# Minibinder design against an anti-sigma factor antagonist

The target, an anti-sigma factor antagonist from the PVC group: MELNCTRKDNVGIVALHGALTAATVDAFREQLRSWQEAESDVLNYVVDMGDVDFMDSAGLGALIATLKRITERGGDLKIAGLQKKPRMVFEITRAYKVFEIYDSVDEAVRSYSD

The starting 72-residue minibinder: SNEADEKFAKKLNKIFIELKKEDEDDDDEDEEGGYSPKEKKLMKKLYSKVKKLVKQYPQFKEIFGFAEEEEQ

Predicted structure:
């Protein structure tokens, strides 16, 4: 799994590539933590899942834990670009009640403007 | 606890694998306007399994958006 973090309009965009699973969540957490330390003034995030084709329970748990940590610091985390299978996971677990989900990264980023 | 978290995750993953397996074994049409009737039926079945699992591990109710379902 590759993780690419960028900054747009004071929003941290976390682009995930590949599967978000028990095998990859440690890399996700470590890379995001490192980026957040370097960009410590960024409070609001978008996780771009447009290139994520599968997610297991560890992956979902990592997203929820990340949301909790970010909101504890006064920020927020939104999801963009869910593919069909990860979207089904959100549906059967009711995770859509926990996360704000957008069709595109641009829509999610704009949501922080208002 | 750590052991309960691992048990929950393993059981939830079996449900997710069932979702993946059924979808791969399915000769669905394209995703036009959402999920097919077969996909909706599978999701309803798996949602019921997740709900029962979360009921067995109540510490995950608030984490997975089930805190509001107390009458089913």
């Amino acid at each position: 799994m590759e993780l690419n973090c960028t900054r747009k309009d004071n929003v941290g965009i976390v682009a995930l590539h590949g599967a978000l699973t028990a095998a990859t969540v440690d890399a996700f957490r470590e890379q995001l933590r490192s980026w957040q330390e370097a960009e410590s003034d960024v409070l609001n995030y978008v996780v771009d899942m447009g290139d994520v084709d599968f997610m297991d329970s560890a992956g979902l748990g990592a997203l929820i834990a990340t949301l909790k940590r970010i909101t504890e610091r006064g920020g927020d985390l939104k999801i963009a670009g869910l593919q069909k299978k990860p979207r089904m996971v959100f549906e059967i677990t009711r995770a859509y009640k926990v996360f704000e989900i957008y069709d595109s990264v641009d829509e999610a980023v704009r949501s922080y403007s208002d | 606890s750590n052991e309960a978290d691992e048990k929950f995750a393993k059981k939830l993953n079996k449900i997710f694998i069932e979702l993946k397996k059924e979808d791969e074994d399915d000769d669905d049409e394209d995703e036009e306007g959402g999920y097919s009737p077969k996909e909706k039926k599978l999701m309803k079945k798996l949602y019921s399994k997740v709900k029962k699992l979360v009921k067995q591990y109540p510490q995950f109710k608030e984490i997975f958006g089930f805190a509001e379902e107390e009458e089913q």

The site centred on two largely helical stretches of the target, F54 to I64 and K84 to V98, where hydrophobic L60, M88, V89 and I92 lay among charged K84, K85, E91 and R94. The binder met it with its first and third helices and adjoining loops.

All structures and binding outcomes here were computed, not measured. Each variant was built on, and compared with, the best design so far, called the parent sequence.

## 1. A9W

Following A9W, the complex was predicted to be more stable. In the binder's first helix, A9 had offered only a backbone hydrogen bond to target S57, whereas tryptophan lay against S57 and G61. Glycine leaves a helix surface open, and the broad ring probably gained by covering it. The mutation was carried forward.

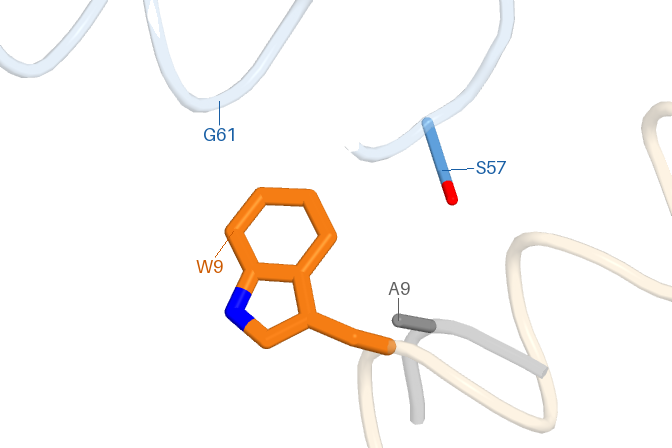
A9W near target S57 and G61, with the old side chain gray, the new one orange and target residues blue. Throughout, dashed lines are the polar contacts of just the one model drawn; only those that persist from model to model count as bonds in the text.

## 2. L19I and E39Q

The predicted outcome of L19I with E39Q was a gain in binding. Leucine in the first helix had touched target M88; isoleucine also reached K85, V89 and I92. In the third helix, Q39 gave up a salt bridge to target K84. Wider hydrophobic contact may have outweighed that loss, though neither mutation was tested alone. Both were kept.

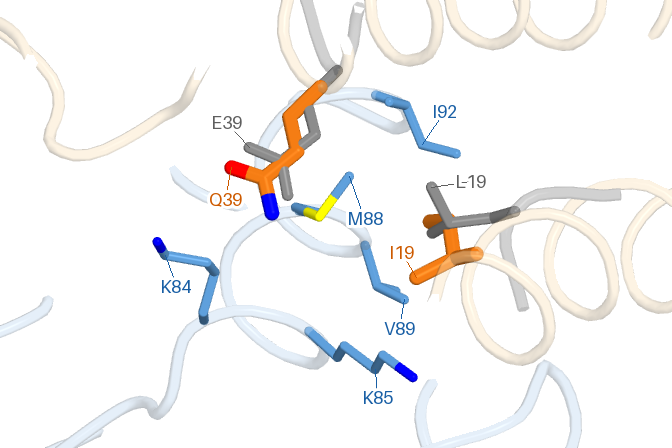
L19I and E39Q with target K84, K85, M88, V89 and I92.

## 3. I17M, I63V and F64L

Adding I17M, I63V and F64L was expected to make binding tighter. M17, in the first helix, made a new contact with target F54. In the binder's final loop, V63 still touched target I64, while L64 kept target T93 but let go of target L60 and I64. Binder G65 gained a backbone hydrogen bond with target T93. Either the methionine or a closer-seated loop could have helped, and all three mutations entered the parent sequence.

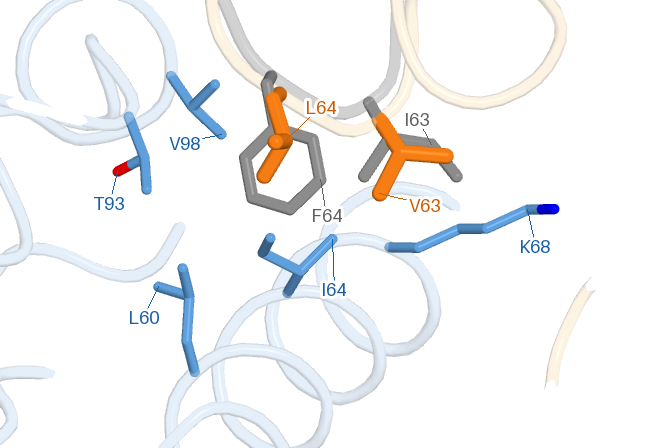
F64L and I63V with target L60, I64, K68, T93 and V98.

## 4. G33Y and E69Q

With G33Y and E69Q, the target was predicted to find the binder an essentially unchanged partner. Loop residue G33 had only grazed target R87, and tyrosine found no lasting contact. Near the binder's end, Q69 lost the salt bridge to target R94, suggesting that this pairing contributed little. Neither mutation was kept.

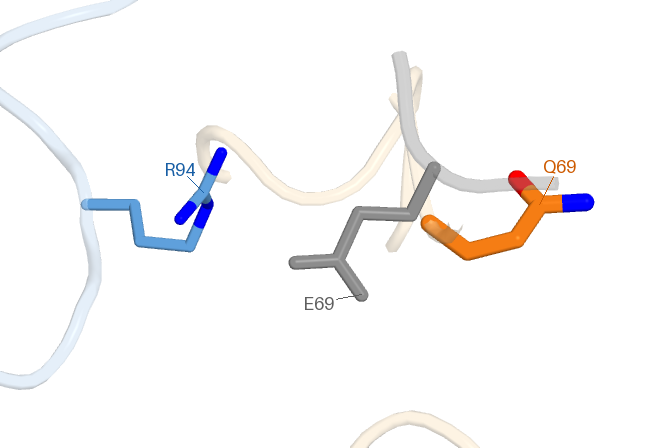
E69Q beside target R94.

## 5. M43K

The model suggested that M43K did not affect recognition of the target. In the third helix, lysine preserved methionine's contacts with target M88 and E91 and formed a salt bridge to E91, but no longer reached I92. The charge pair may simply have offset the lost hydrophobic contact. The parent sequence stood.

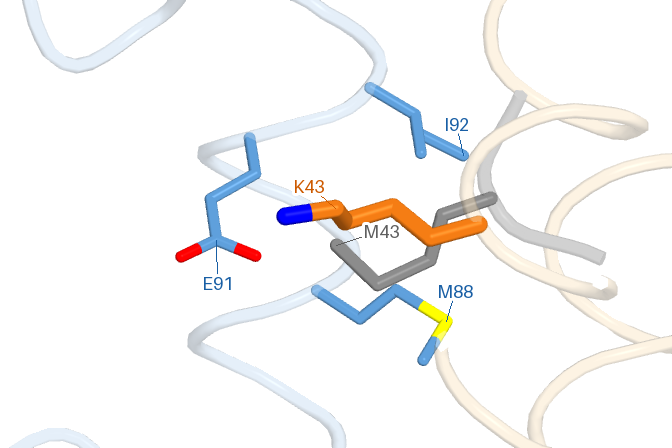
M43K with target M88, E91 and I92.

## 6. L64W

The L64W variant, modelled with the target, was seemingly a weaker binder. Where leucine had rested against target T93, tryptophan touched target I64 and V98 and hydrogen-bonded to the T93 backbone. Neighbouring binder G65 lost its backbone bonds to target T93 and R94, so the bulky ring probably unseated the loop. Leucine was retained.

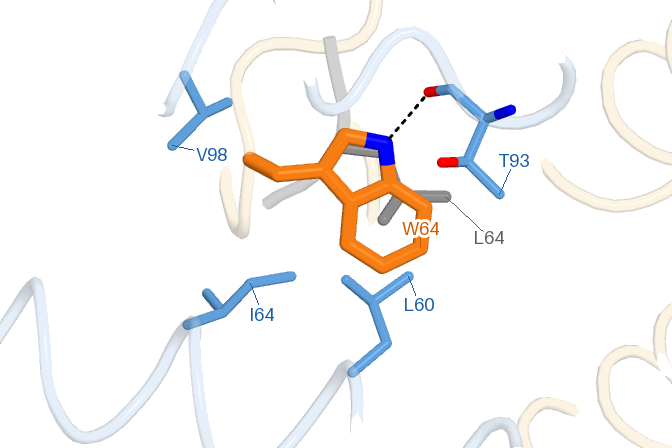
L64W with target L60, I64, T93 and V98.

## 7. L42M, L46Y and E68V

Following L42M, L46Y and E68V, the modelled complex was less stable. In the third helix, M42 made fuller contact with target M88, and Y46 touched target I92 as leucine had. In the final loop, V68 lost the salt bridge to target K97. That loss, or a larger and more polar ring against I92, may have been responsible. All three were discarded.

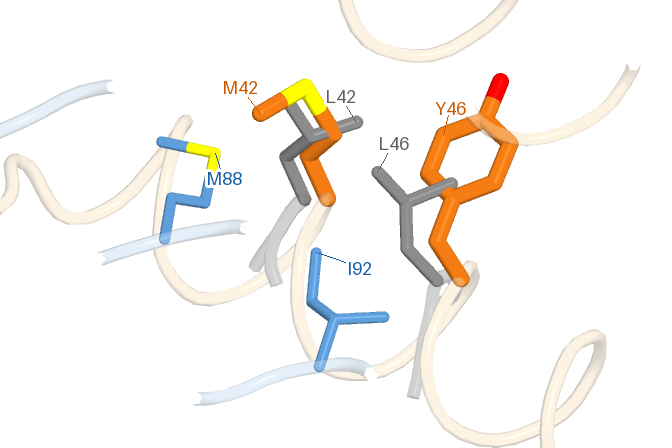
L46Y and L42M with target M88 and I92.

## 8. Q39R and L64I

The computed outcome of Q39R with L64I was a loss of binding. R39 met target M88 but brought positive charge close to K84, which lost its contacts with binder G34 and Y35. The new isoleucine exchanged target T93 for target I64, displacing binder V63 from that contact. Charge repulsion and an ill-fitting branched side chain were both plausible causes. Neither mutation was adopted.

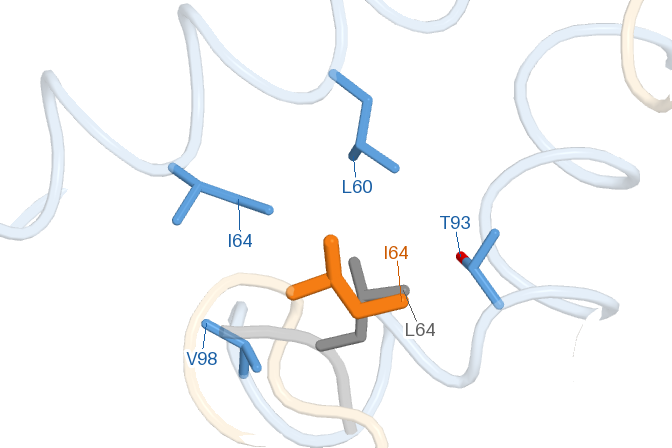
L64I with target L60, I64, T93 and V98.

## 9. Q39H, V50I and E68F

Adding Q39H, V50I and E68F was predicted to weaken binding. H39 lay more fully against target K84 and M88, while I50, in the third helix, kept target I92 but lost T93. F68 replaced the salt bridge to target K97 with side-chain packing and a backbone hydrogen bond. The new contacts apparently did not repay the losses, though no single mutation could be blamed. The variant was dropped.

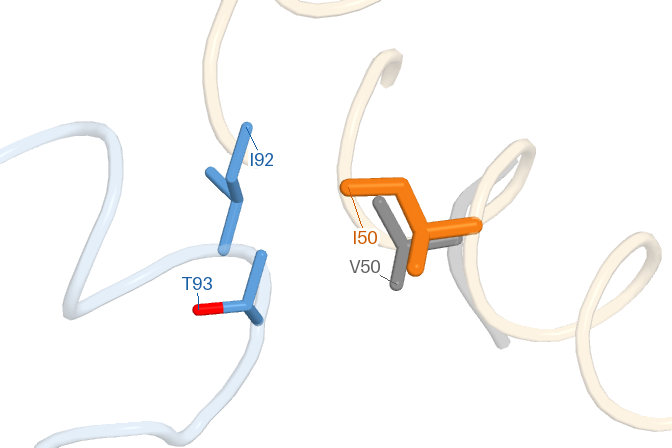
V50I with target I92 and T93.

## 10. F16L

With F16L, the target was expected to find the binder much the same partner. From the first helix, leucine still reached target D56, S57, V89 and I92, but not L60 or T93. Binder G65 also lost its backbone bond to T93. The contacts did not explain why these losses cost so little. The parent sequence kept phenylalanine.

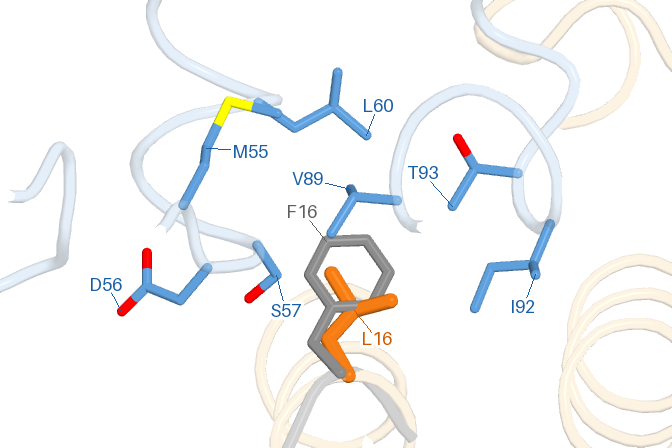
F16L with target M55, D56, S57, L60, V89, I92 and T93.

## 11. P37K

Modelling indicated that P37K left recognition about the same. Neither proline nor lysine at this position, early in the third helix, made lasting contact with the target, which probably explained the indifference. The mutation was not kept.

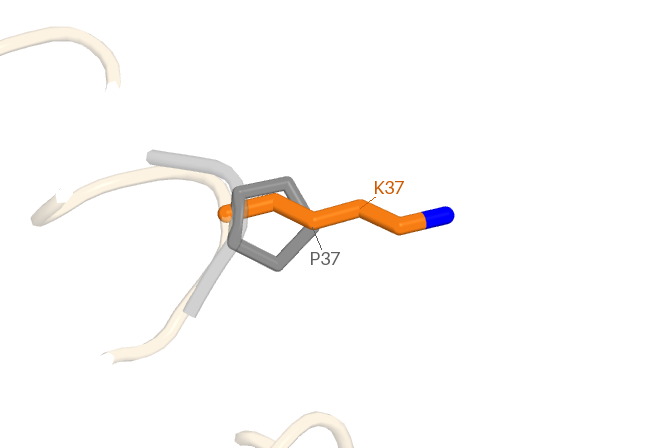
P37K, with no target residue close enough to be drawn.

## 12. Q39S, V63T and E68D

The variant carrying Q39S, V63T and E68D seemed no different as a binder in the model. S39 hydrogen-bonded to target K84, which lost its bond to the binder's G34 backbone. T63, similar in shape to valine, still touched target I64, and D68 paired with target R94 as well as K97. These modest changes largely preserved the interface chemistry. None was carried forward.

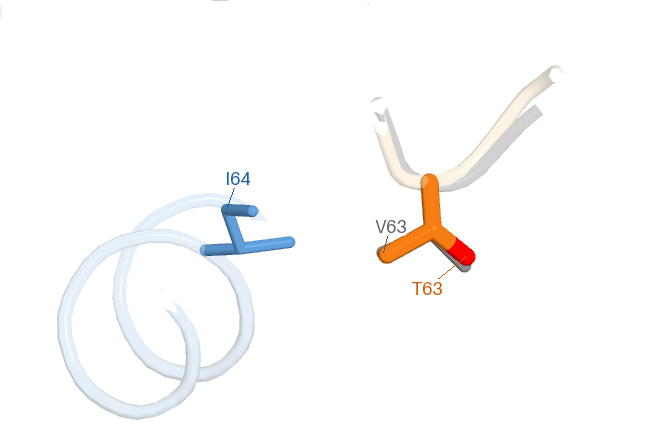
V63T beside target I64.

## 13. E22M and M43K

Following E22M and M43K, the complex was predicted to be more stable. In the loop after the first helix, E22 had made only a backbone hydrogen bond to target K85. Methionine kept it and also lay against K84, K85 and M88, plausibly using the lysines' hydrocarbon stems as a hydrophobic surface. K43 again traded target I92 for a salt bridge to E91, and binder Q39 gained a hydrogen bond to K84. Since M43K alone had been neutral on this parent sequence, the gain pointed to E22M, alone or in concert with it. Both were kept.

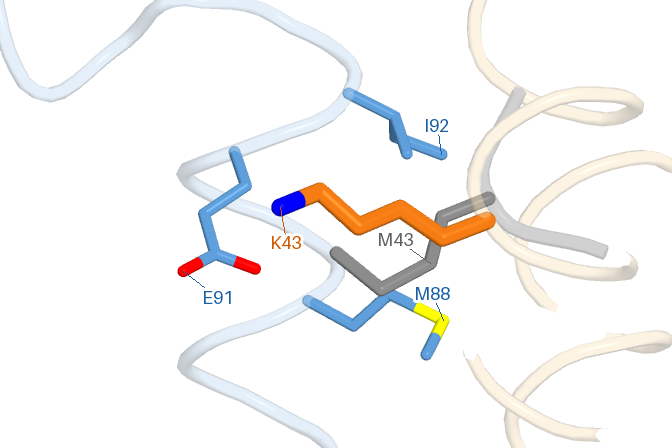
M43K with target M88, E91 and I92.

## 14. G65E

The predicted outcome of G65E was a loss of binding. Glutamate touched target K97 and kept the backbone bond to R94, but lost the one to T93. That bond had also vanished with F16L at little cost, so the penalty may instead have come from losing glycine's backbone freedom in this loop. Glycine stayed.

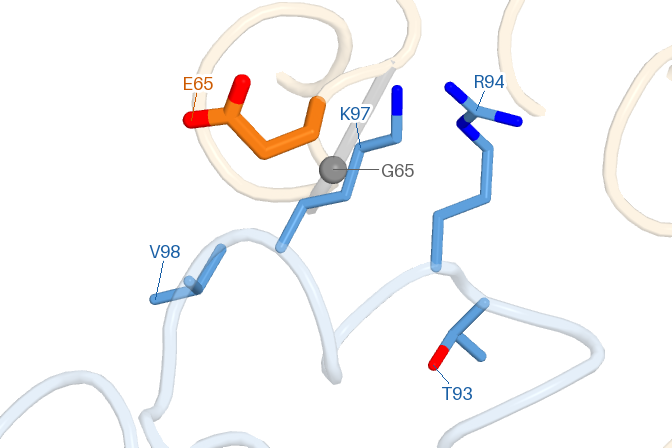
G65E with target T93, R94, K97 and V98.

## 15. M22Q, K43E and F66L

Adding M22Q, K43E and F66L was expected to make binding weaker. Q22 only brushed target K85 and M88, giving up methionine's close fit. E43 turned the salt bridge with target E91 into a meeting of like charges. In the final loop, L66 kept target R94 but lost T93. Any of these could have contributed, and all were discarded.

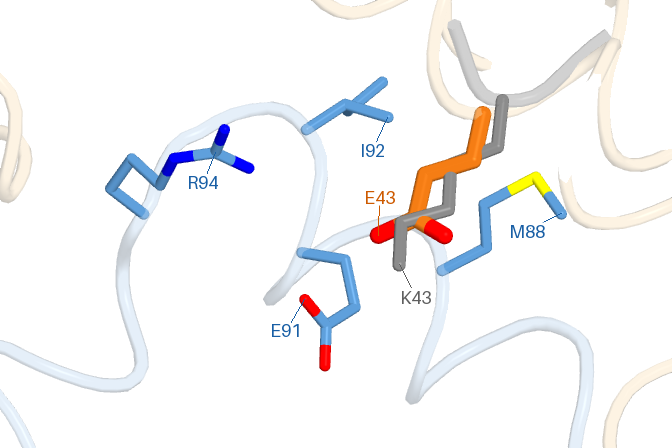
K43E with target M88, E91, I92 and R94.

## 16. F16L and K21N

With F16L and K21N, the target was predicted to find an essentially unchanged partner. L16 again fell short of target L60 and T93, while binder I19 picked up target F54, perhaps compensating. At the end of the first helix, N21 merely grazed target K85, as lysine had. The parent sequence stood.

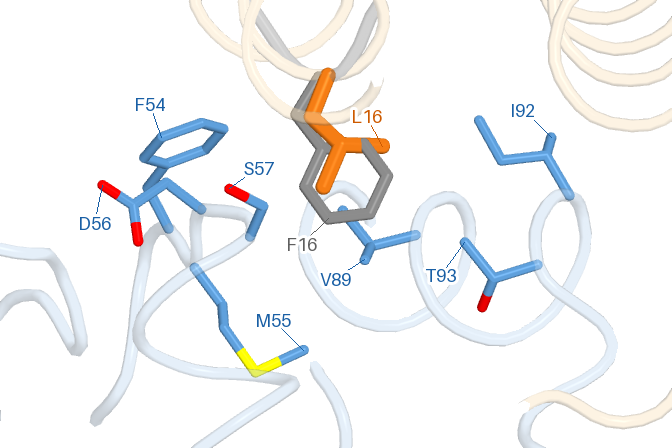
F16L with target F54, M55, D56, S57, V89, I92 and T93.

## 17. F16L and E68D

The model suggested that F16L with E68D made no real difference to recognition. L16 showed the same reduced reach, and binder I19 again touched target F54. D68 added a salt bridge to target R94 while keeping K97, so the shorter acid appeared to serve as well as glutamate. Neither mutation was kept.

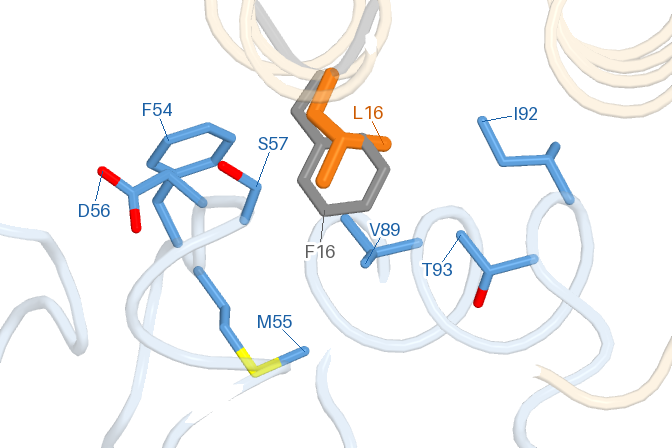
F16L with target F54, M55, D56, S57, V89, I92 and T93.

## The final design

Variant 13 was the best overall, with a confidently modelled interface and far better predicted binding than the starting design. It carried A9W, I17M, L19I, E22M, E39Q, M43K, I63V and F64L.

Final sequence: SNEADEKFWKKLNKIFMEIKKMDEDDDDEDEEGGYSPKQKKLKKKLYSKVKKLVKQYPQFKEVLGFAEEEEQ

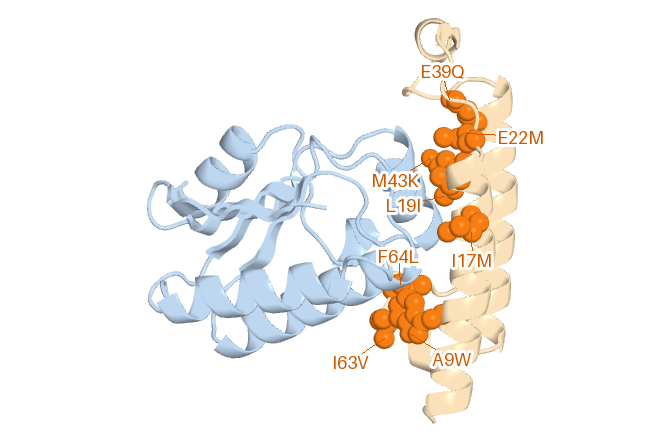
The whole final complex, with the target pale blue, the binder pale orange and side chains that differ from the start as orange spheres.

## What the predictions favor

The predictions favored broad hydrophobic coverage from the binder's first helix and the loop after it. The clearest case was tryptophan at binder position 9, over target S57 and G61, followed by methionine at 22, across K84, K85 and M88. Binder M17 against target F54 and I19 against M88, V89 and I92 fitted the pattern, though neither was isolated. Position 16 accepted phenylalanine or leucine. Binder L46, Y47 and V50 covered target I92, and variants that enlarged 46 or 50 fared worse, albeit with other mutations present.

Beside target T93, the models favored leucine at binder 64 and glycine at 65, with F66 alongside; tryptophan at 64 and glutamate at 65 each weakened predicted binding.

Extra salt bridges brought little by themselves, and the one from binder E69 seemed dispensable. Evidence from combined mutations favored keeping an acid at binder 68 for target K97, with glutamine or serine at 39 and lysine or methionine at 43. It argued against like charges: a positive side chain at 39 beside target K84, or a negative one at 43 beside target E91.